The target is an ABM domain-containing protein from a Candidatus Bathyarchaeota archaeon, and the sequence here may be just one domain of it. The site spans helices, strands and a loop, mixing charged side chains with hydrophobic patches.

Target sequence: MFIVVYHYKVPPEKAREYVLLERRAMEICLEHGCLGIELYRDAEDPSHWMEIERFRDEEHYLKVREAVEGDERMKRLYEEFANLIDVERCEAEKRIYLRML

Starting binder, a 76-residue helical minibinder: GQEEFIAKVEEVLAKAQEVIDAGNALEALKKLFVRSKIMDDRLYKARREGKPKEAEKLYRRVKRDMGALRFFLAAQ

Modelled complex:
Amino acid sequence: MFIVVYHYKVPPEKAREYVLLERRAMEICLEHGCLGIELYRDAEDPSHWMEIERFRDEEHYLKVREAVEGDERMKRLYEEFANLIDVERCEAEKRIYLRML
Amino acid sequence: GQEEFIAKVEEVLAKAQEVIDAGNALEALKKLFVRSKIMDDRLYKARREGKPKEAEKLYRRVKRDMGALRFFLAAQ
């Protein structure tokens, strides 16, 4: 199991629009073989989000991410994400984890 | 492959500079943000293939320009 975790900020007033956009992107990622995607918001800070994407292994991750990058539907969504994420204040931190148990 | 990706990143950097020159720093920051997300996957792949040098150089340039834009926007 290979997981990718993102941390970023979305202004609380944009949360509903962000969830709808994320659902569209998740459907595309799942079509390309992503094993699962989960979206969470920090229980104490409504602007902080965590996104978890699951893949079988490194090879599967790279294959899925390359296919998603080439999907024209995702090009449009990336632009919409940049309008909702607080790009002035956050870097969208990414960290990769390998399953050890 | 890698040459095409590098050329695309350089194109985005040039377009961001044009947007900055036209006085729209926020739009430039958004373009670089999108590019940086795509670069994260490509940089990971480049490191795993033992060929990180050009990808890391471009990533640093993108991040530096994003930082400068954030500083400029905060001063307004």

All the structures and binding outcomes below come from a model, and none is a measurement. Each candidate is compared with the reference, meaning the best design so far, which to begin with is the starting binder.

When R42A is introduced on binder helix 2, the predicted complex is weaker. R42 makes a salt bridge with the target's E69, while alanine has no steady contact. That charge pair likely contributes, so arginine stays.

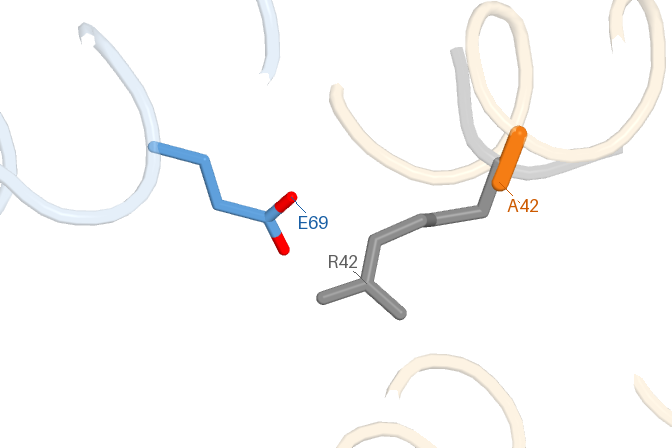
R42A beside target E69, with the old side chain in gray, the new one in orange and the target in blue. Each close-up shows one of several predicted models, with close polar atoms joined by dashes; some don't hold up in repeat predictions, and the text doesn't count them.

The F33K variant is predicted to be far less able to bind. On helix 2, F33 rests against the target's A82, I85, V87 and A92, and with lysine the model finds no reliable pose. The patch is hydrophobic, so a charge is probably a poor substitute for the ring.

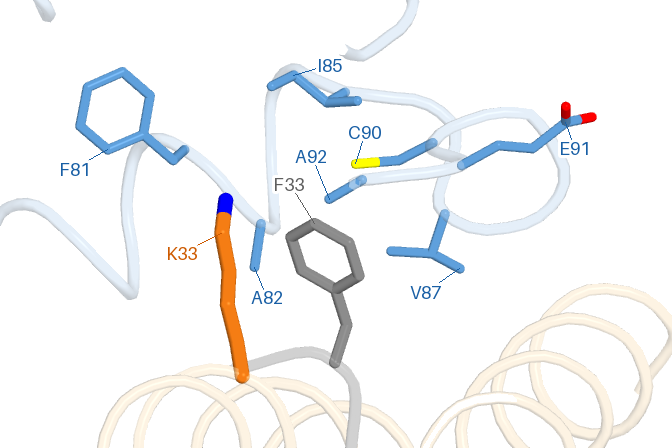
F33K with target residues including A82, I85, V87 and A92.

Flagging L73V on helix 3: computed to be much looser than the reference. Leucine lies against the target's E88, whereas the valine candidate cannot be placed with confidence. Valine is shorter and less comfortable in a helix, and either could matter.

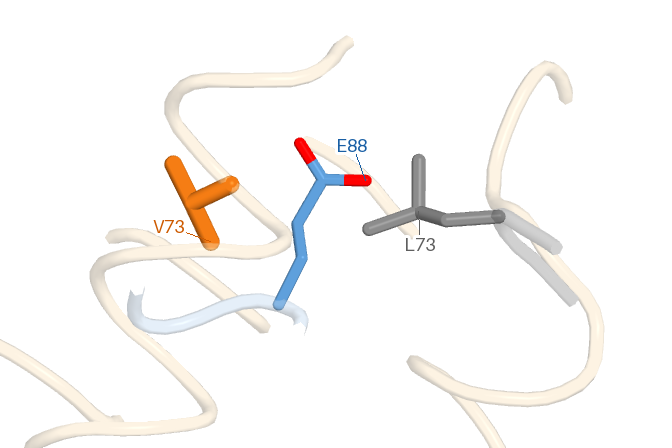
L73V, overlaid on the reference pose, near target E88.

If the binder takes Y44K, its complex is expected to form far less readily. Y44, on helix 2, contacts the target's F2, E58, Y61 and I96 and hydrogen bonds to E58. Lysine yields no dependable pose. It could in principle pair with E58, but presumably cannot replace the ring's broad packing.

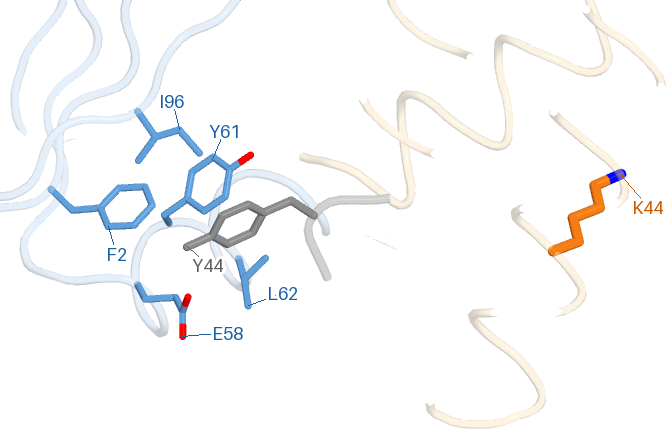
Y44K, overlaid on the reference pose, with target F2, E58, Y61, L62 and I96.

Applied to the reference, L73H strongly disfavors predicted binding. Leucine's contact with target E88 gives way to an uncertain placement of the binder. A polar ring might look a natural partner for glutamate, but leucine's shape and nonpolar surface seem to matter more.

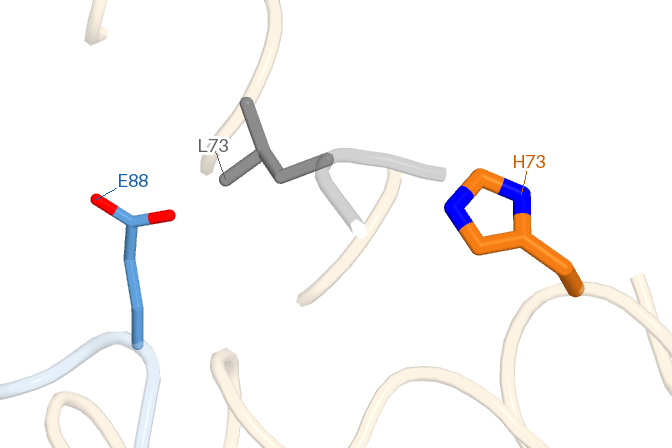
L73H, overlaid on the reference pose, near target E88.

So, R48Q versus the reference: the variant is modelled as binding much more weakly. R48, on helix 2, lies along the target's E58 and forms a salt bridge with it. With glutamine, which is shorter and neutral, no clear pose emerges, suggesting that charge or reach is needed here.

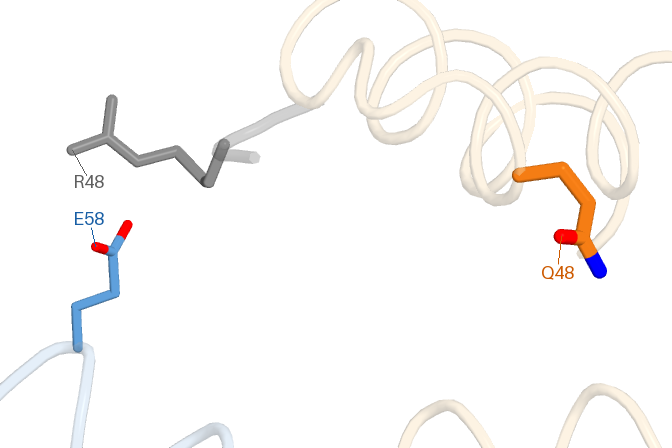
R48Q, overlaid on the reference pose, near target E58.

With L29H on helix 2, the computed complex is far weaker. L29 sits against V87 and E88 in the target's loop, and the histidine candidate has no trustworthy pose. A polar ring is probably a poor cover for that valine.

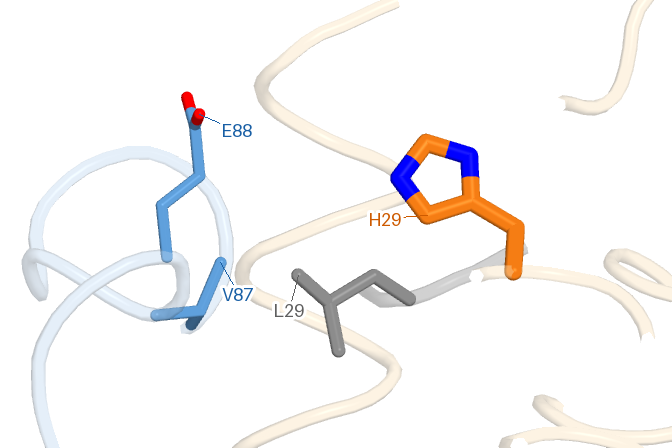
L29H, overlaid on the reference pose, with target V87 and E88.

The K45N mutation is expected to leave the binder much less able to bind. K45, on helix 2, touches the target's L62, plausibly through its hydrocarbon stem. The model cannot settle on a pose with asparagine, which lacks that long stem and also tends to destabilize helices.

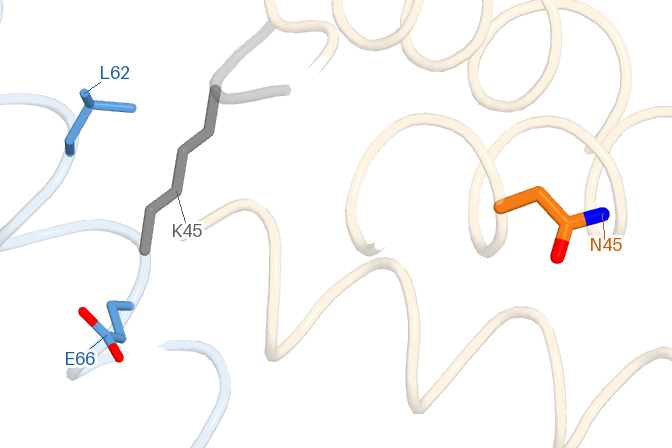
K45N, overlaid on the reference pose, with target L62 and E66.

Now L73Y, which is predicted to be far looser than the reference. Tyrosine gives no convincing pose to compare with leucine's packing against target E88. Valine, histidine and tyrosine all fare badly, which points to a specific fit for leucine, though that single contact does not explain so much sensitivity.

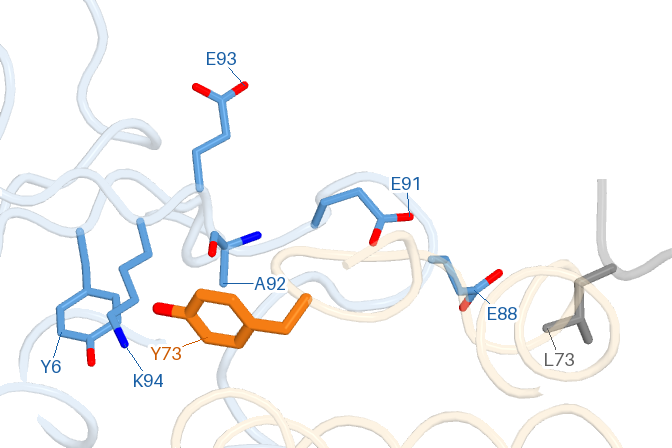
L73Y, overlaid on the reference pose, with target residues including Y6, E88, E91 and K94.

If the binder takes A16V on helix 1, the complex is expected to form more readily. Neither alanine nor valine touches the target consistently, so contacts do not explain the gain. Valine might improve packing within the binder, but that is a guess. This candidate becomes the reference.

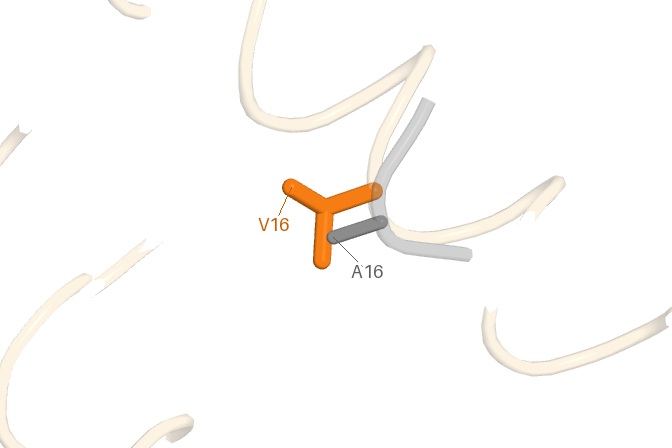
A16V, with no target residue close enough to be drawn.

Applied to this reference, K37L on helix 2 favors predicted binding. In the A16V model, K37 contacts the target's Y6 and A92 and hydrogen bonds to the A92 backbone, while leucine only grazes A92. The gain therefore comes despite reduced contact. Perhaps it helps to remove a partly buried charge near the target's K94. The reference now carries both A16V and K37L.

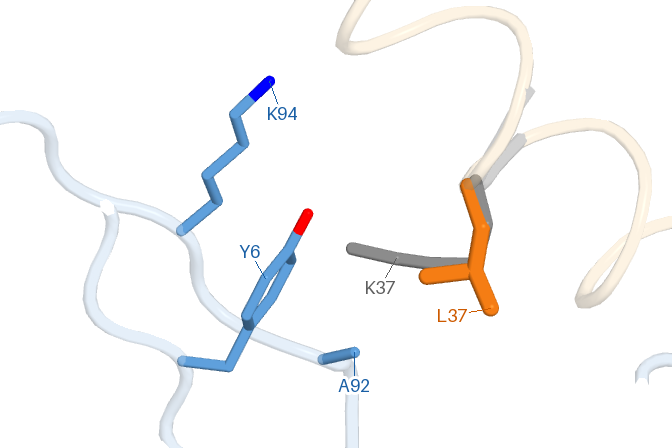
K37L with target Y6, A92 and K94.

So, D40E versus the reference: the variant is computed to bind far more weakly. D40, on helix 2, nestles against the target's K94, but with glutamate the binder's placement is unresolved. The charge is the same, so the extra length is the likely trouble.

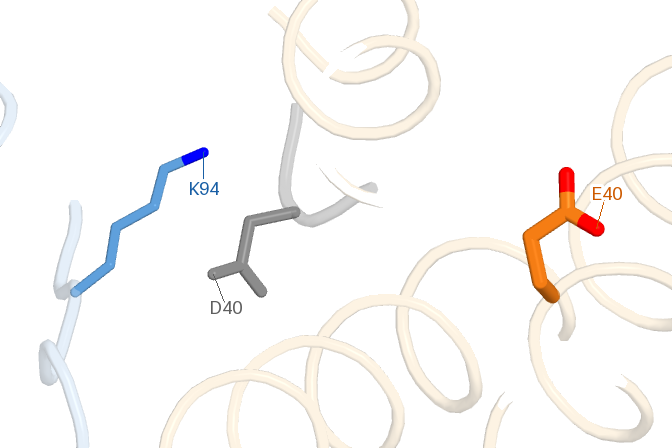
D40E, overlaid on the reference pose, near target K94.

When D41S is introduced on helix 2, the modelled complex is much weaker. D41 hydrogen bonds to the target's Y61, lies against R65 and forms salt bridges with both R65 and K94. Serine still touches R65 and hydrogen bonds to E69 instead. Elsewhere, binder Y44 gains contact with target L62, and binder F33 loses target A92. The new contacts apparently cannot make up for an acid that ties two positive charges together.

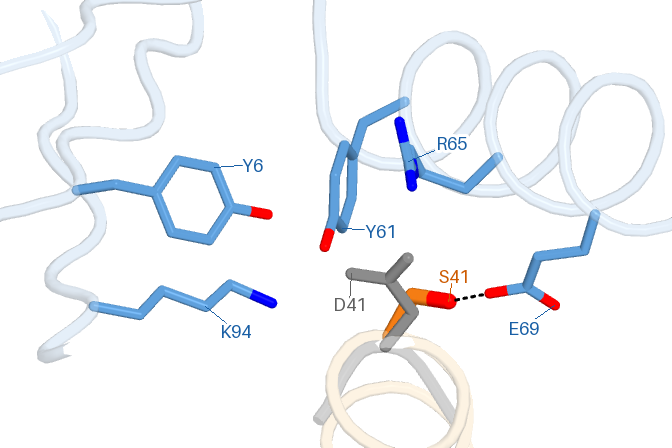
D41S with target Y6, Y61, R65, E69 and K94.

The D40Q variant is predicted to be far less able to bind. Glutamine only brushes the target's K94, where aspartate packs against it. Binder Y44 again picks up target L62, while binder F33 loses target A82. Glutamine and glutamate are both one carbon longer than aspartate, so this position seems to need the shorter side chain.

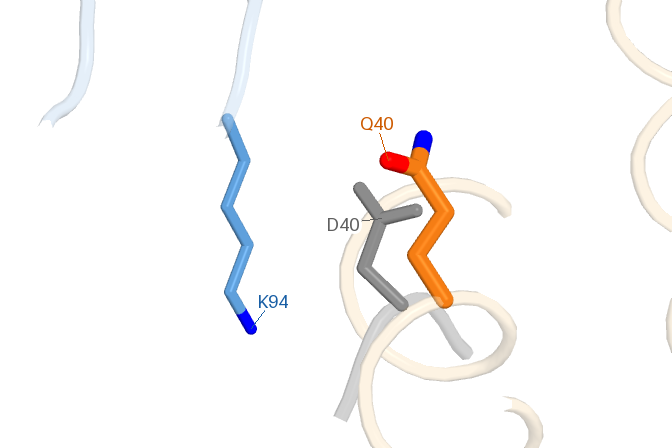
D40Q near target K94.

Flagging Y44V: expected to be much looser than the reference. With valine there is no reliable pose, and it is probably too small to span the target's F2, Y61 and I96 or to replace the hydrogen bond to E58. Taken with Y44K, this suggests that neither a long chain nor a small hydrophobe stands in for tyrosine.

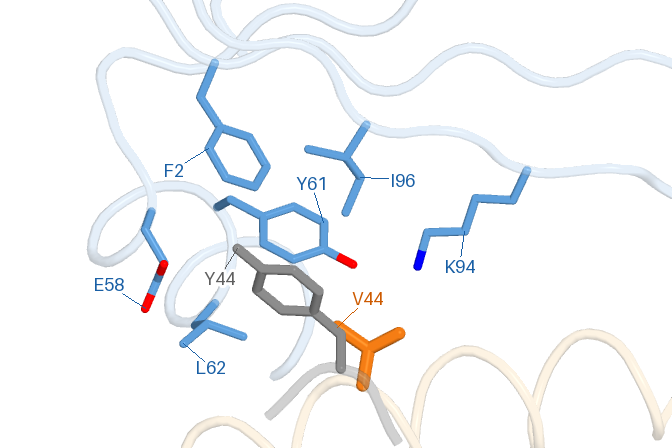
Y44V, overlaid on the reference pose, with target residues including F2, E58, Y61 and I96.

With K45Y, the complex is predicted to form far less readily. Lysine reaches target L62, while the tyrosine candidate cannot be positioned with any certainty. Asparagine and tyrosine both give up a flexible, positively charged chain, which may be what counts, although the L62 contact alone does not settle it.

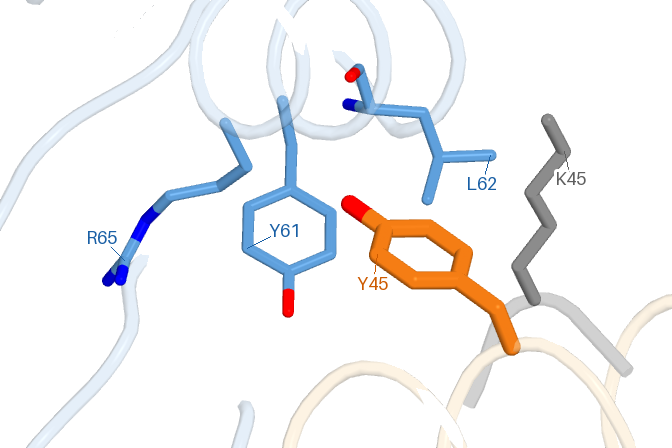
K45Y, overlaid on the reference pose, with target Y61, L62 and R65.

Applied to the reference, D41W heavily disfavors computed binding. Aspartate's network with the target's Y61, R65 and K94 gives way to an undetermined pose. Like serine, tryptophan cannot form the salt bridges, and its bulk may add crowding.

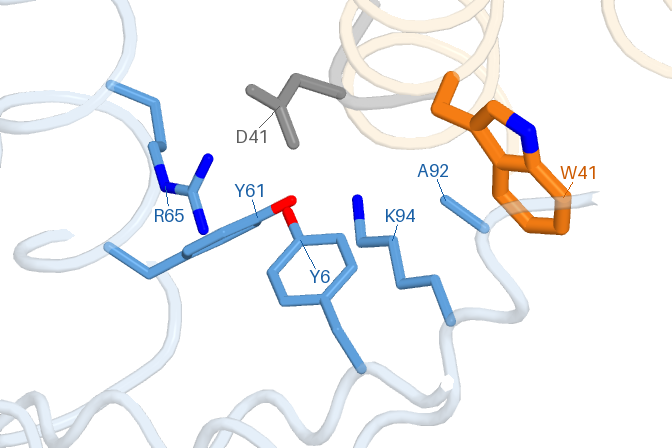
D41W, overlaid on the reference pose, with target Y6, Y61, R65, A92 and K94.

So, R70N versus the reference: the variant is modelled as a far weaker binder. From helix 3, R70 hydrogen bonds to the target backbone at V87 and C90, lies against E88 and forms a salt bridge with E91. Asparagine produces no credible pose, probably because a short, neutral side chain cannot do all those jobs.

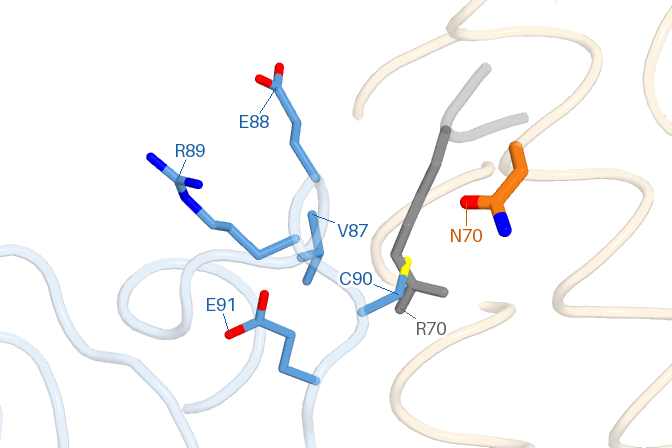
R70N with the target loop from V87 to E91.

The best design overall is the starting binder plus A16V and K37L. Its modelled interface is confident and nearly the same as the starting one, yet its predicted binding is far better.

Final sequence: GQEEFIAKVEEVLAKVQEVIDAGNALEALKKLFVRSLIMDDRLYKARREGKPKEAEKLYRRVKRDMGALRFFLAAQ

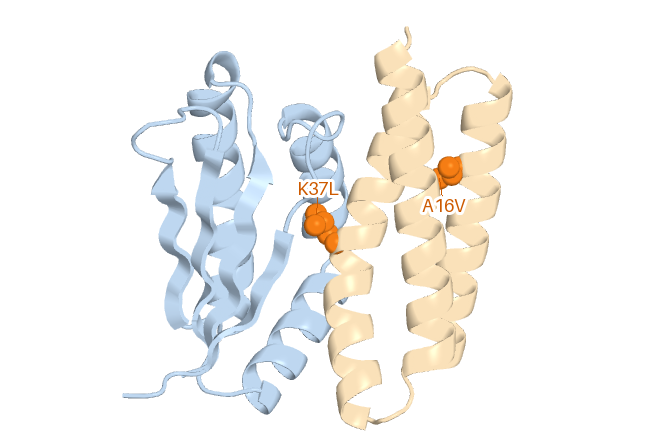
The final complex, with the target in pale blue, the binder in pale orange and the side chains changed by A16V and K37L as orange spheres.

As for what this target wants, the predictions favor two hydrophobic anchors on binder helix 2: phenylalanine at 33 for the target's A82, I85, V87 and A92, and tyrosine at 44 for its F2, E58, Y61 and I96. Around the target's loop, they favor leucines at binder positions 29 and 73, with arginine at 70 to reach the backbone and E91.

They also favor closely matched charges. That means aspartate at binder position 41 between the target's R65 and K94, a short aspartate at 40 beside K94, and arginines at 42 and 48 facing the target's E69 and E58. Lysine is preferred at 45, against target L62. The binder's L26, K30, V34, I38 and K63 also make contact, but no candidate tests them.

The models argue against putting charged or polar groups on the hydrophobic contacts, shrinking the tyrosine, neutralizing salt bridges, and assuming that swaps like D40E or L73V are harmless. The predicted gains come from valine at 16 and leucine at 37, nonpolar side chains that make little or no contact with the target.